User: The target is an ASCH domain-containing protein from Enterococcus.

Target sequence: MEQQHPTIHTLKIETEFFKAVKERRKTFEIRKNDRNFQVGDILILEEYMNGMYLDDECEAEVIYITDYAQREGYVVLGIELH

Starting nanobody: QVQLQESGGGLVQAGDSLRLSCTTSGSTFSKLVMGWFRQAPGEEREFGASIFSSGYTSYADSVKGRFTISRDNAKNTVYLQMNSLKAEDTAVYYCAALEPRGGSYPNDYNYWGQGTQVTVSS

Model: Every structure and outcome discussed here is a computed prediction, and none is a measurement.

User: Numbering runs sequentially along each chain. The first mutant has Y105S and N107F in the binder's CDR3. Y105 rests against target R35, while N107 touches target H5 and T7 and hydrogen-bonds to the I8 backbone. What's the predicted effect on binding?

Model: Negative, and strongly so. The mutant cannot be reliably placed on the target. Losing an aromatic contact and crowding the target backbone are both plausible causes. The starting nanobody remains the parent sequence.

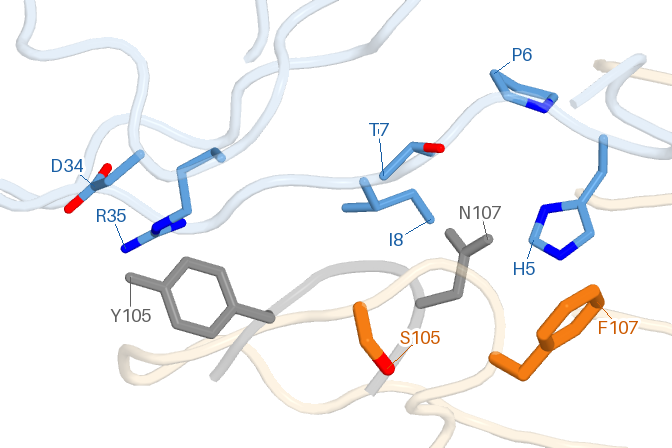
Y105S and N107F near target H5, T7, I8 and R35, with old side chains gray, new ones orange and target residues blue. The close-ups each come from a single predicted structure, whose polar contacts are dashed; the discussion ignores those that don't recur across predictions.

User: In CDR3, S104 only grazes target T10 and R35. Rate S104Q as modelled: helps, hurts, or neutral?

Model: Neutral, so it is not kept. Glutamine just brushes R35, apparently finding little use for its extra length. Elsewhere, binder S53 and S54 gain hydrogen bonds to target E59, while K31 and F52 lose some packing.

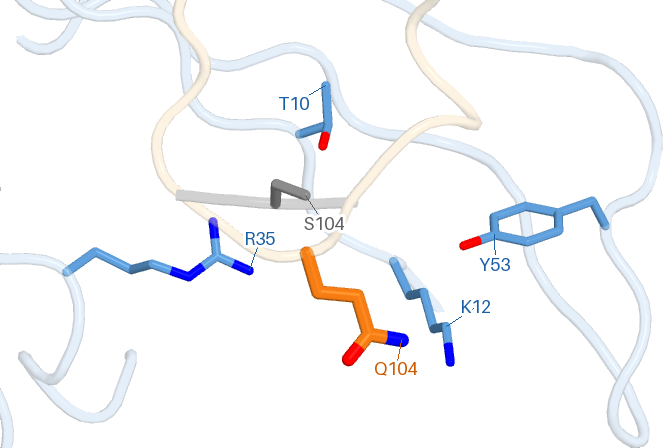
S104Q beside target T10 and R35.

User: CDR3 residues L98 and P100 lie against target I8 and I44, respectively. For predicted binding, is L98R with P100N an upgrade or a downgrade?

Model: A large downgrade, with no dependable binding geometry. Charged or polar side chains probably suit these isoleucines poorly, though neither edit can be blamed alone.

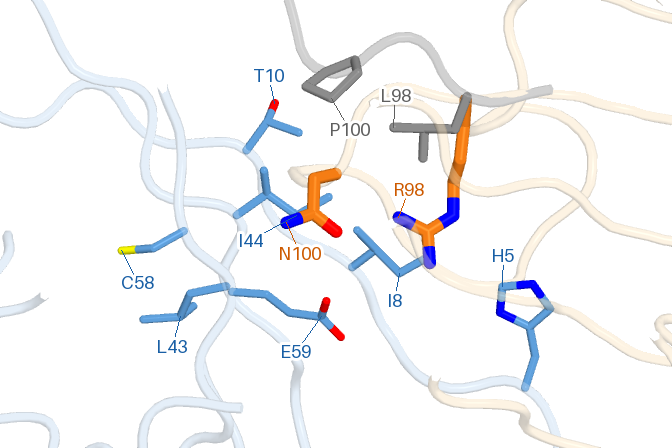
L98R and P100N laid onto the parent sequence's pose, near target I8 and I44.

User: Binder P106 touches target T7 and H9, and N107 hydrogen-bonds to the target's I8 backbone. Is P106L with N107H expected to lose or gain affinity relative to the parent sequence?

Model: It is expected to lose affinity. Its placement is too uncertain to read contacts from. Removing proline may loosen CDR3, or histidine's ring may fit badly at 107.

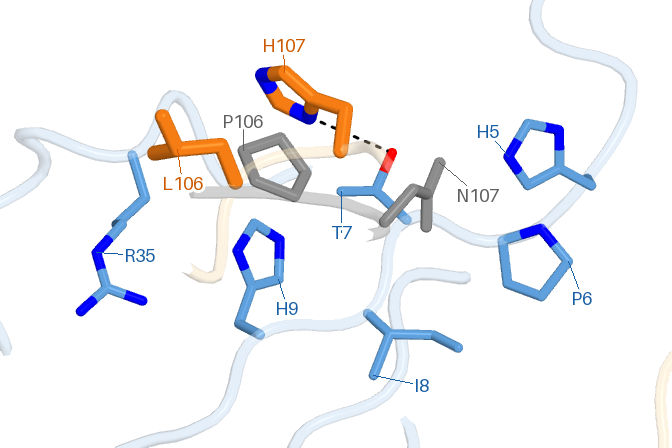
P106L and N107H alongside target T7, I8 and H9.

User: P100R alone replaces the CDR3 proline that meets target I44. What's the computed binding verdict?

Model: Unfavorable: weaker predicted binding, and no trustworthy placement. Both mutants lacking this proline fare poorly, which suggests that its compact, nonpolar ring suits I44 or helps shape the loop.

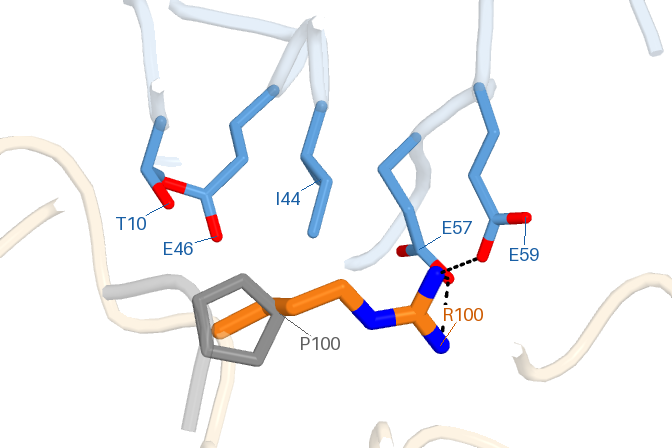
P100R near target I44, E46 and E57.

User: K31 in CDR1 forms a salt bridge with target E57 and a hydrogen bond to the D55 backbone. Y56 in CDR2 leans on target H82. Would K31R with Y56F be considered affinity-maturing?

Model: No, predicted affinity stays about flat, and the parent sequence stands. R31 touches E57 without lysine's polar bonds, and F56 still meets H82, so the hydroxyl seems dispensable. Binder S53 gains hydrogen bonds to target E59, perhaps offsetting contacts that N107 loses with target T7 and I8.

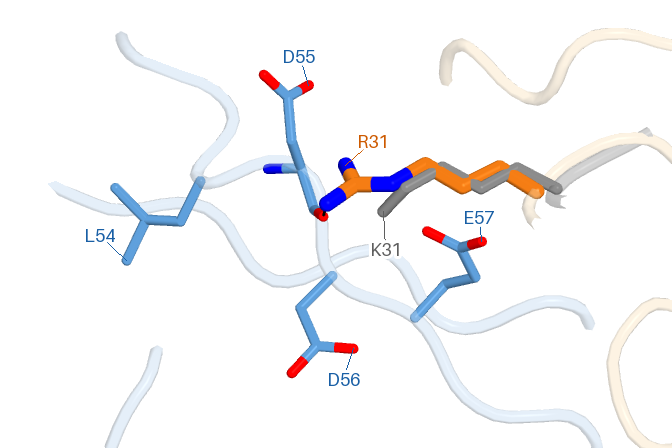
K31R beside target D55 and E57.

User: N107V replaces the CDR3 asparagine that contacts target H5, T7 and the I8 backbone. What's its predicted effect on binding?

Model: Positive, and N107V joins the parent sequence. Valine gives up the hydrogen bonds and settles against target I8 and T10, while binder L98 loses contact with I8, and P106 with target T7 and H9. A small hydrophobic side chain probably suits this strand. The phenylalanine and histidine tried earlier may be too bulky, although each comes with another edit.

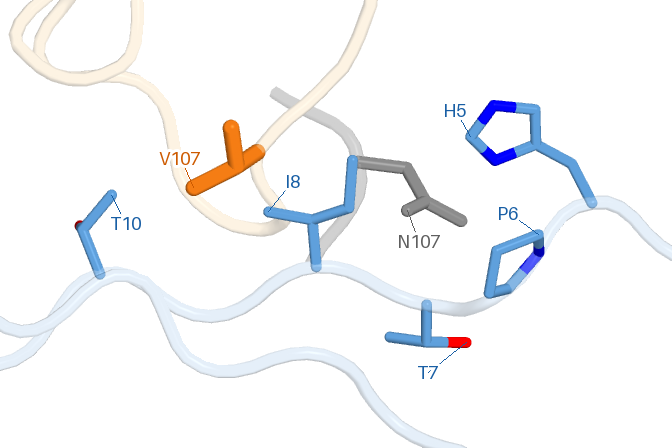
N107V near target H5, I8 and T10.

User: In CDR2, F52 nestles among target P6, I8, I42 and E59, and Y56 meets target H82. How does F52Y with Y56Q rate: helps, hurts, or neutral?

Model: It hurts badly in the prediction, leaving no credible docked arrangement. A hydroxyl at 52 may be costly to bury in that largely nonpolar patch, and glutamine removes the ring at 56.

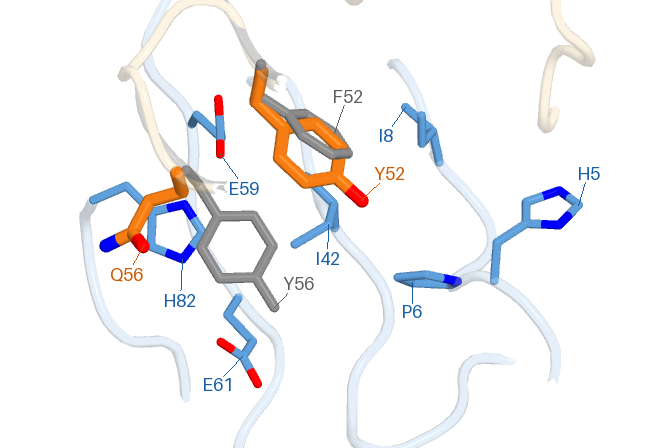
F52Y and Y56Q among target I8, I42, E59 and H82.

User: S58 in CDR2 hardly reaches target P6, and P106 in CDR3 now lacks a steady partner. Is S58V with P106T a predicted upgrade or downgrade for binding?

Model: An upgrade, and both edits carry forward. V58 sits against P6, while T106 touches target T7 and hydrogen-bonds through its backbone to H5. Binder G103 and S104 gain hydrogen bonds to target T10 and H9, respectively, although Y105 loses its packing with target R35, and V107 with I8 and T10. Better nonpolar contact at 58, a reseated CDR3, or both could explain the gain.

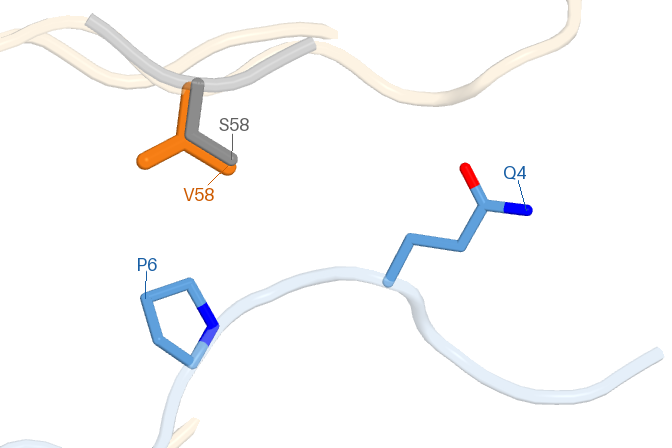
S58V beside target Q4 and P6.

User: Binder F52 now contacts target I8, I42 and E59, and Y56 contacts I42 and H82. Does F52Y with Y56D lose or gain affinity?

Model: It loses a great deal of predicted affinity, and its position on the target is unresolved. Aspartate puts a charge near hydrophobic I42. F52Y is again a suspect, but both mutants carrying it also lose the ring at 56, so the causes cannot be separated.

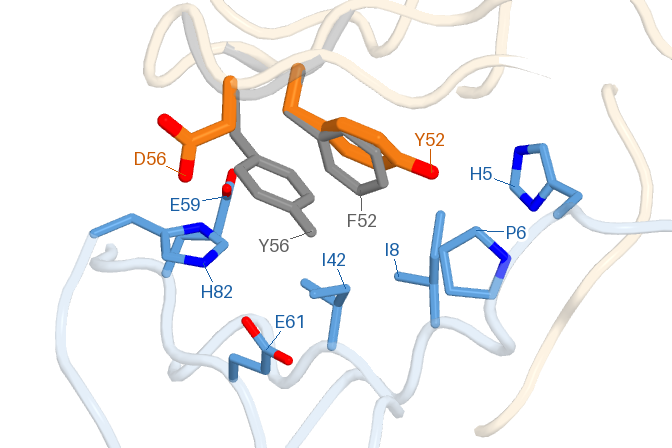
F52Y and Y56D laid onto the parent sequence's pose, near target I8, I42 and H82.

User: Binder K31 hydrogen-bonds to the target's D55 backbone, and the backbone of G103 in CDR3 bonds to target T10 and R35. What's the binding verdict on K31H with G103H?

Model: Unfavorable: weaker modelled binding. H31 touches target D55 and hydrogen-bonds to E57. H103 keeps a bond to T10 but loses the backbone-to-backbone pairing, and its neighbours G102 and S104 lose their bonds to target T10 and H9. Glycine may allow a loop shape that histidine disfavors, though K31H could contribute.

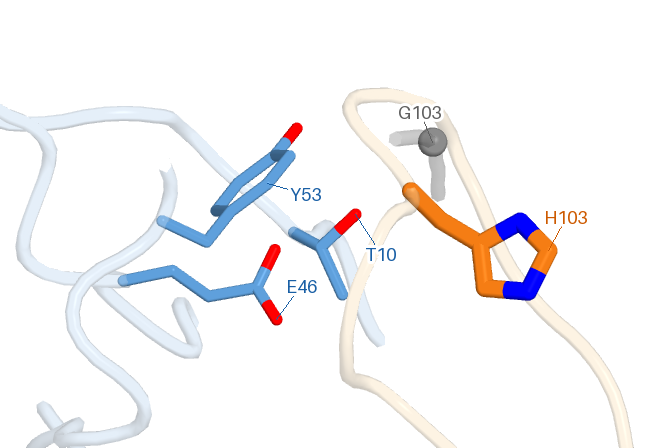
G103H near target T10, E46 and Y53, with the old binder laid onto the new pose.

User: Binder Y105 pairs backbones with target I8, and T106 contacts target H5 and T7. Is Y105W with T106L an upgrade or a downgrade?

Model: A steep predicted downgrade. W105 lies against target H9 and R35, and L106 takes over the I8 pairing. Binder residues 102 to 104 lose hydrogen bonds to target T10 and H9, suggesting that the larger side chains push CDR3 out of register.

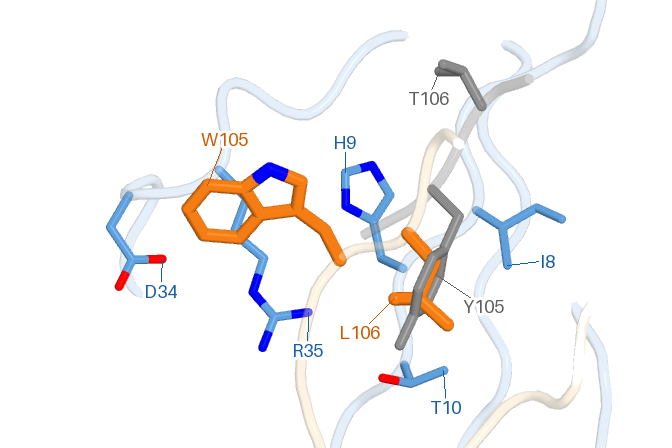
Y105W and T106L near target I8, H9 and R35, with the old binder laid onto the new pose.

User: V33 in CDR1 only skims target I8, and S53 in CDR2 scarcely meets target E59. Does V33I with S53M lose or gain affinity against the parent sequence?

Model: It gains predicted affinity and becomes the parent sequence. I33 reaches I8, M53 rests on target I44, and binder S54 adds a backbone hydrogen bond to E59. The longer nonpolar side chains probably cover the target's isoleucines more fully, though their separate contributions are unknown.

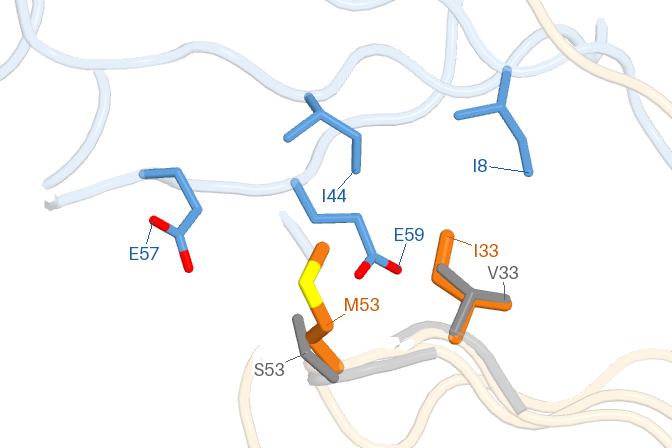
V33I and S53M facing target I8, I44 and E59.

User: Binder K31 now bonds to the target's D55 backbone and forms a salt bridge with E57, while T106 touches target T7. Would K31R with T106I count as affinity-maturing?

Model: No, it erodes computed affinity. R31 adds a salt bridge to D55 and I106 adds contact with target H9, yet binder residues 102 to 104 again lose hydrogen bonds to target T10 and H9. Since K31R appears in an earlier neutral mutant, T106I is the likelier cause, but it is not isolated.

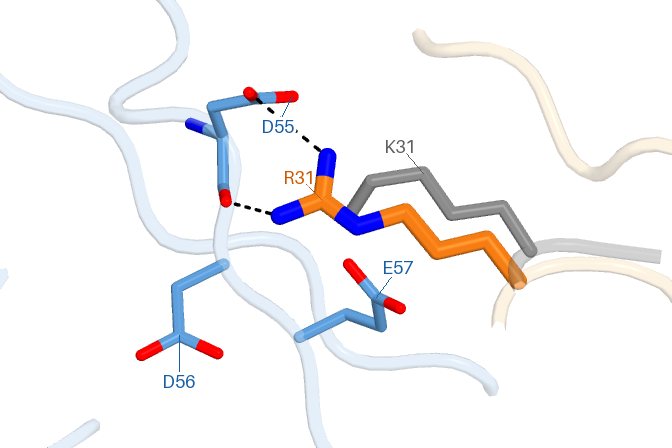
K31R next to target D55, D56 and E57.

User: Binder K31 holds those same D55 and E57 contacts, and S104 hydrogen-bonds to target H9 and R35. What's the predicted effect of K31Y with S104L?

Model: Negative. Y31 makes only glancing contact with D55, and the salt bridge is gone. L104 bonds through its backbone to target T10 but loses serine's partners. Either edit plausibly costs useful polar contacts.

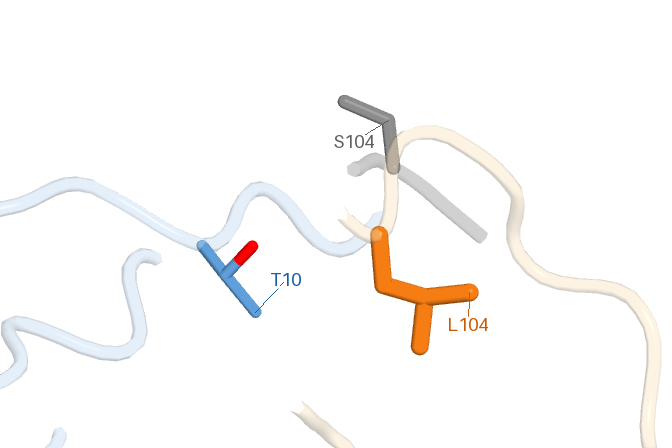
S104L by target T10, with the old binder laid onto the new pose.

User: G102 in CDR3 makes a backbone hydrogen bond to target T10. Rate G102D: helps, hurts, or neutral?

Model: Neutral in the prediction, so the parent sequence keeps glycine. Aspartate preserves the bond, presumably because it depends only on the main chain.

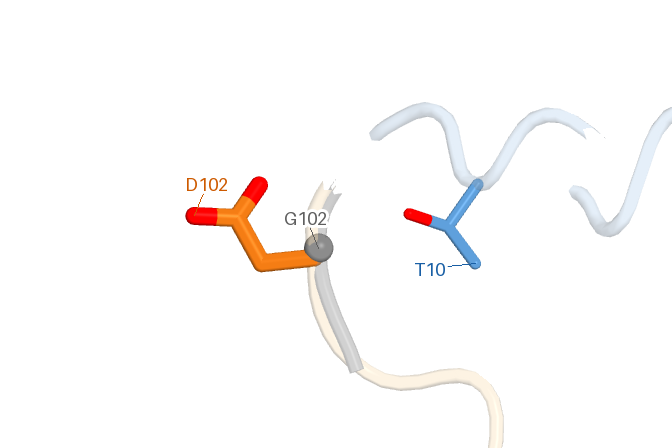
G102D beside target T10.

User: Which design comes out best overall?

Model: The one carrying V33I, S53M, S58V, P106T and N107V, which is predicted to bind far better than the starting nanobody.

Final sequence: QVQLQESGGGLVQAGDSLRLSCTTSGSTFSKLIMGWFRQAPGEEREFGASIFMSGYTVYADSVKGRFTISRDNAKNTVYLQMNSLKAEDTAVYYCAALEPRGGSYTVDYNYWGQGTQVTVSS

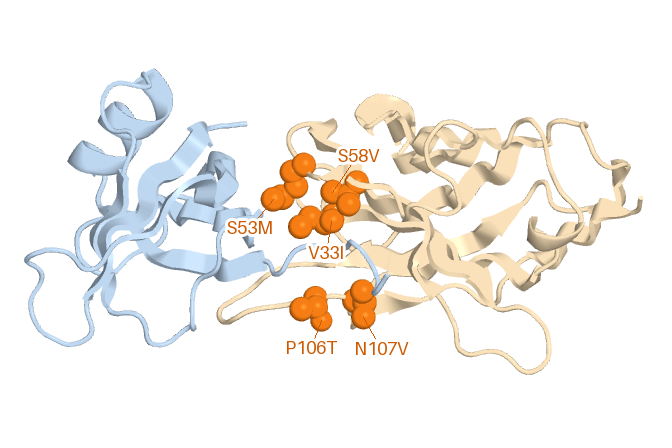
The whole final complex, with the target pale blue, the binder pale orange and side chains that differ from the start as orange spheres.

User: What does this target want from a binder?

Model: The predictions favor nonpolar cover for target P6, I8, I42 and I44, supplied by binder I33, F52, M53 and V58. Around that patch, they favor a positive residue at binder 31 for target D55 and E57, a hydrogen-bonding serine at 54 for E59, and an aromatic ring at 56 for H82. Binder F47, D61 and Y109 hold target Q4 and H5, though no mutant tests them.

They also favor a CDR3 that runs along the target's I8 to T10 strand, bonding through the backbones of binder 102, 103 and 105. Compact residues appear to suit this arrangement: glycine at 103, serine at 104, threonine at 106 and valine at 107, which ends up against target H5.

The predictions argue against charged or polar replacements facing the isoleucines, and against bulky edits that disturb CDR3's hydrogen bonds, even when they add contacts. Most of these warnings come from paired edits, so they apply more firmly to each region than to any single residue.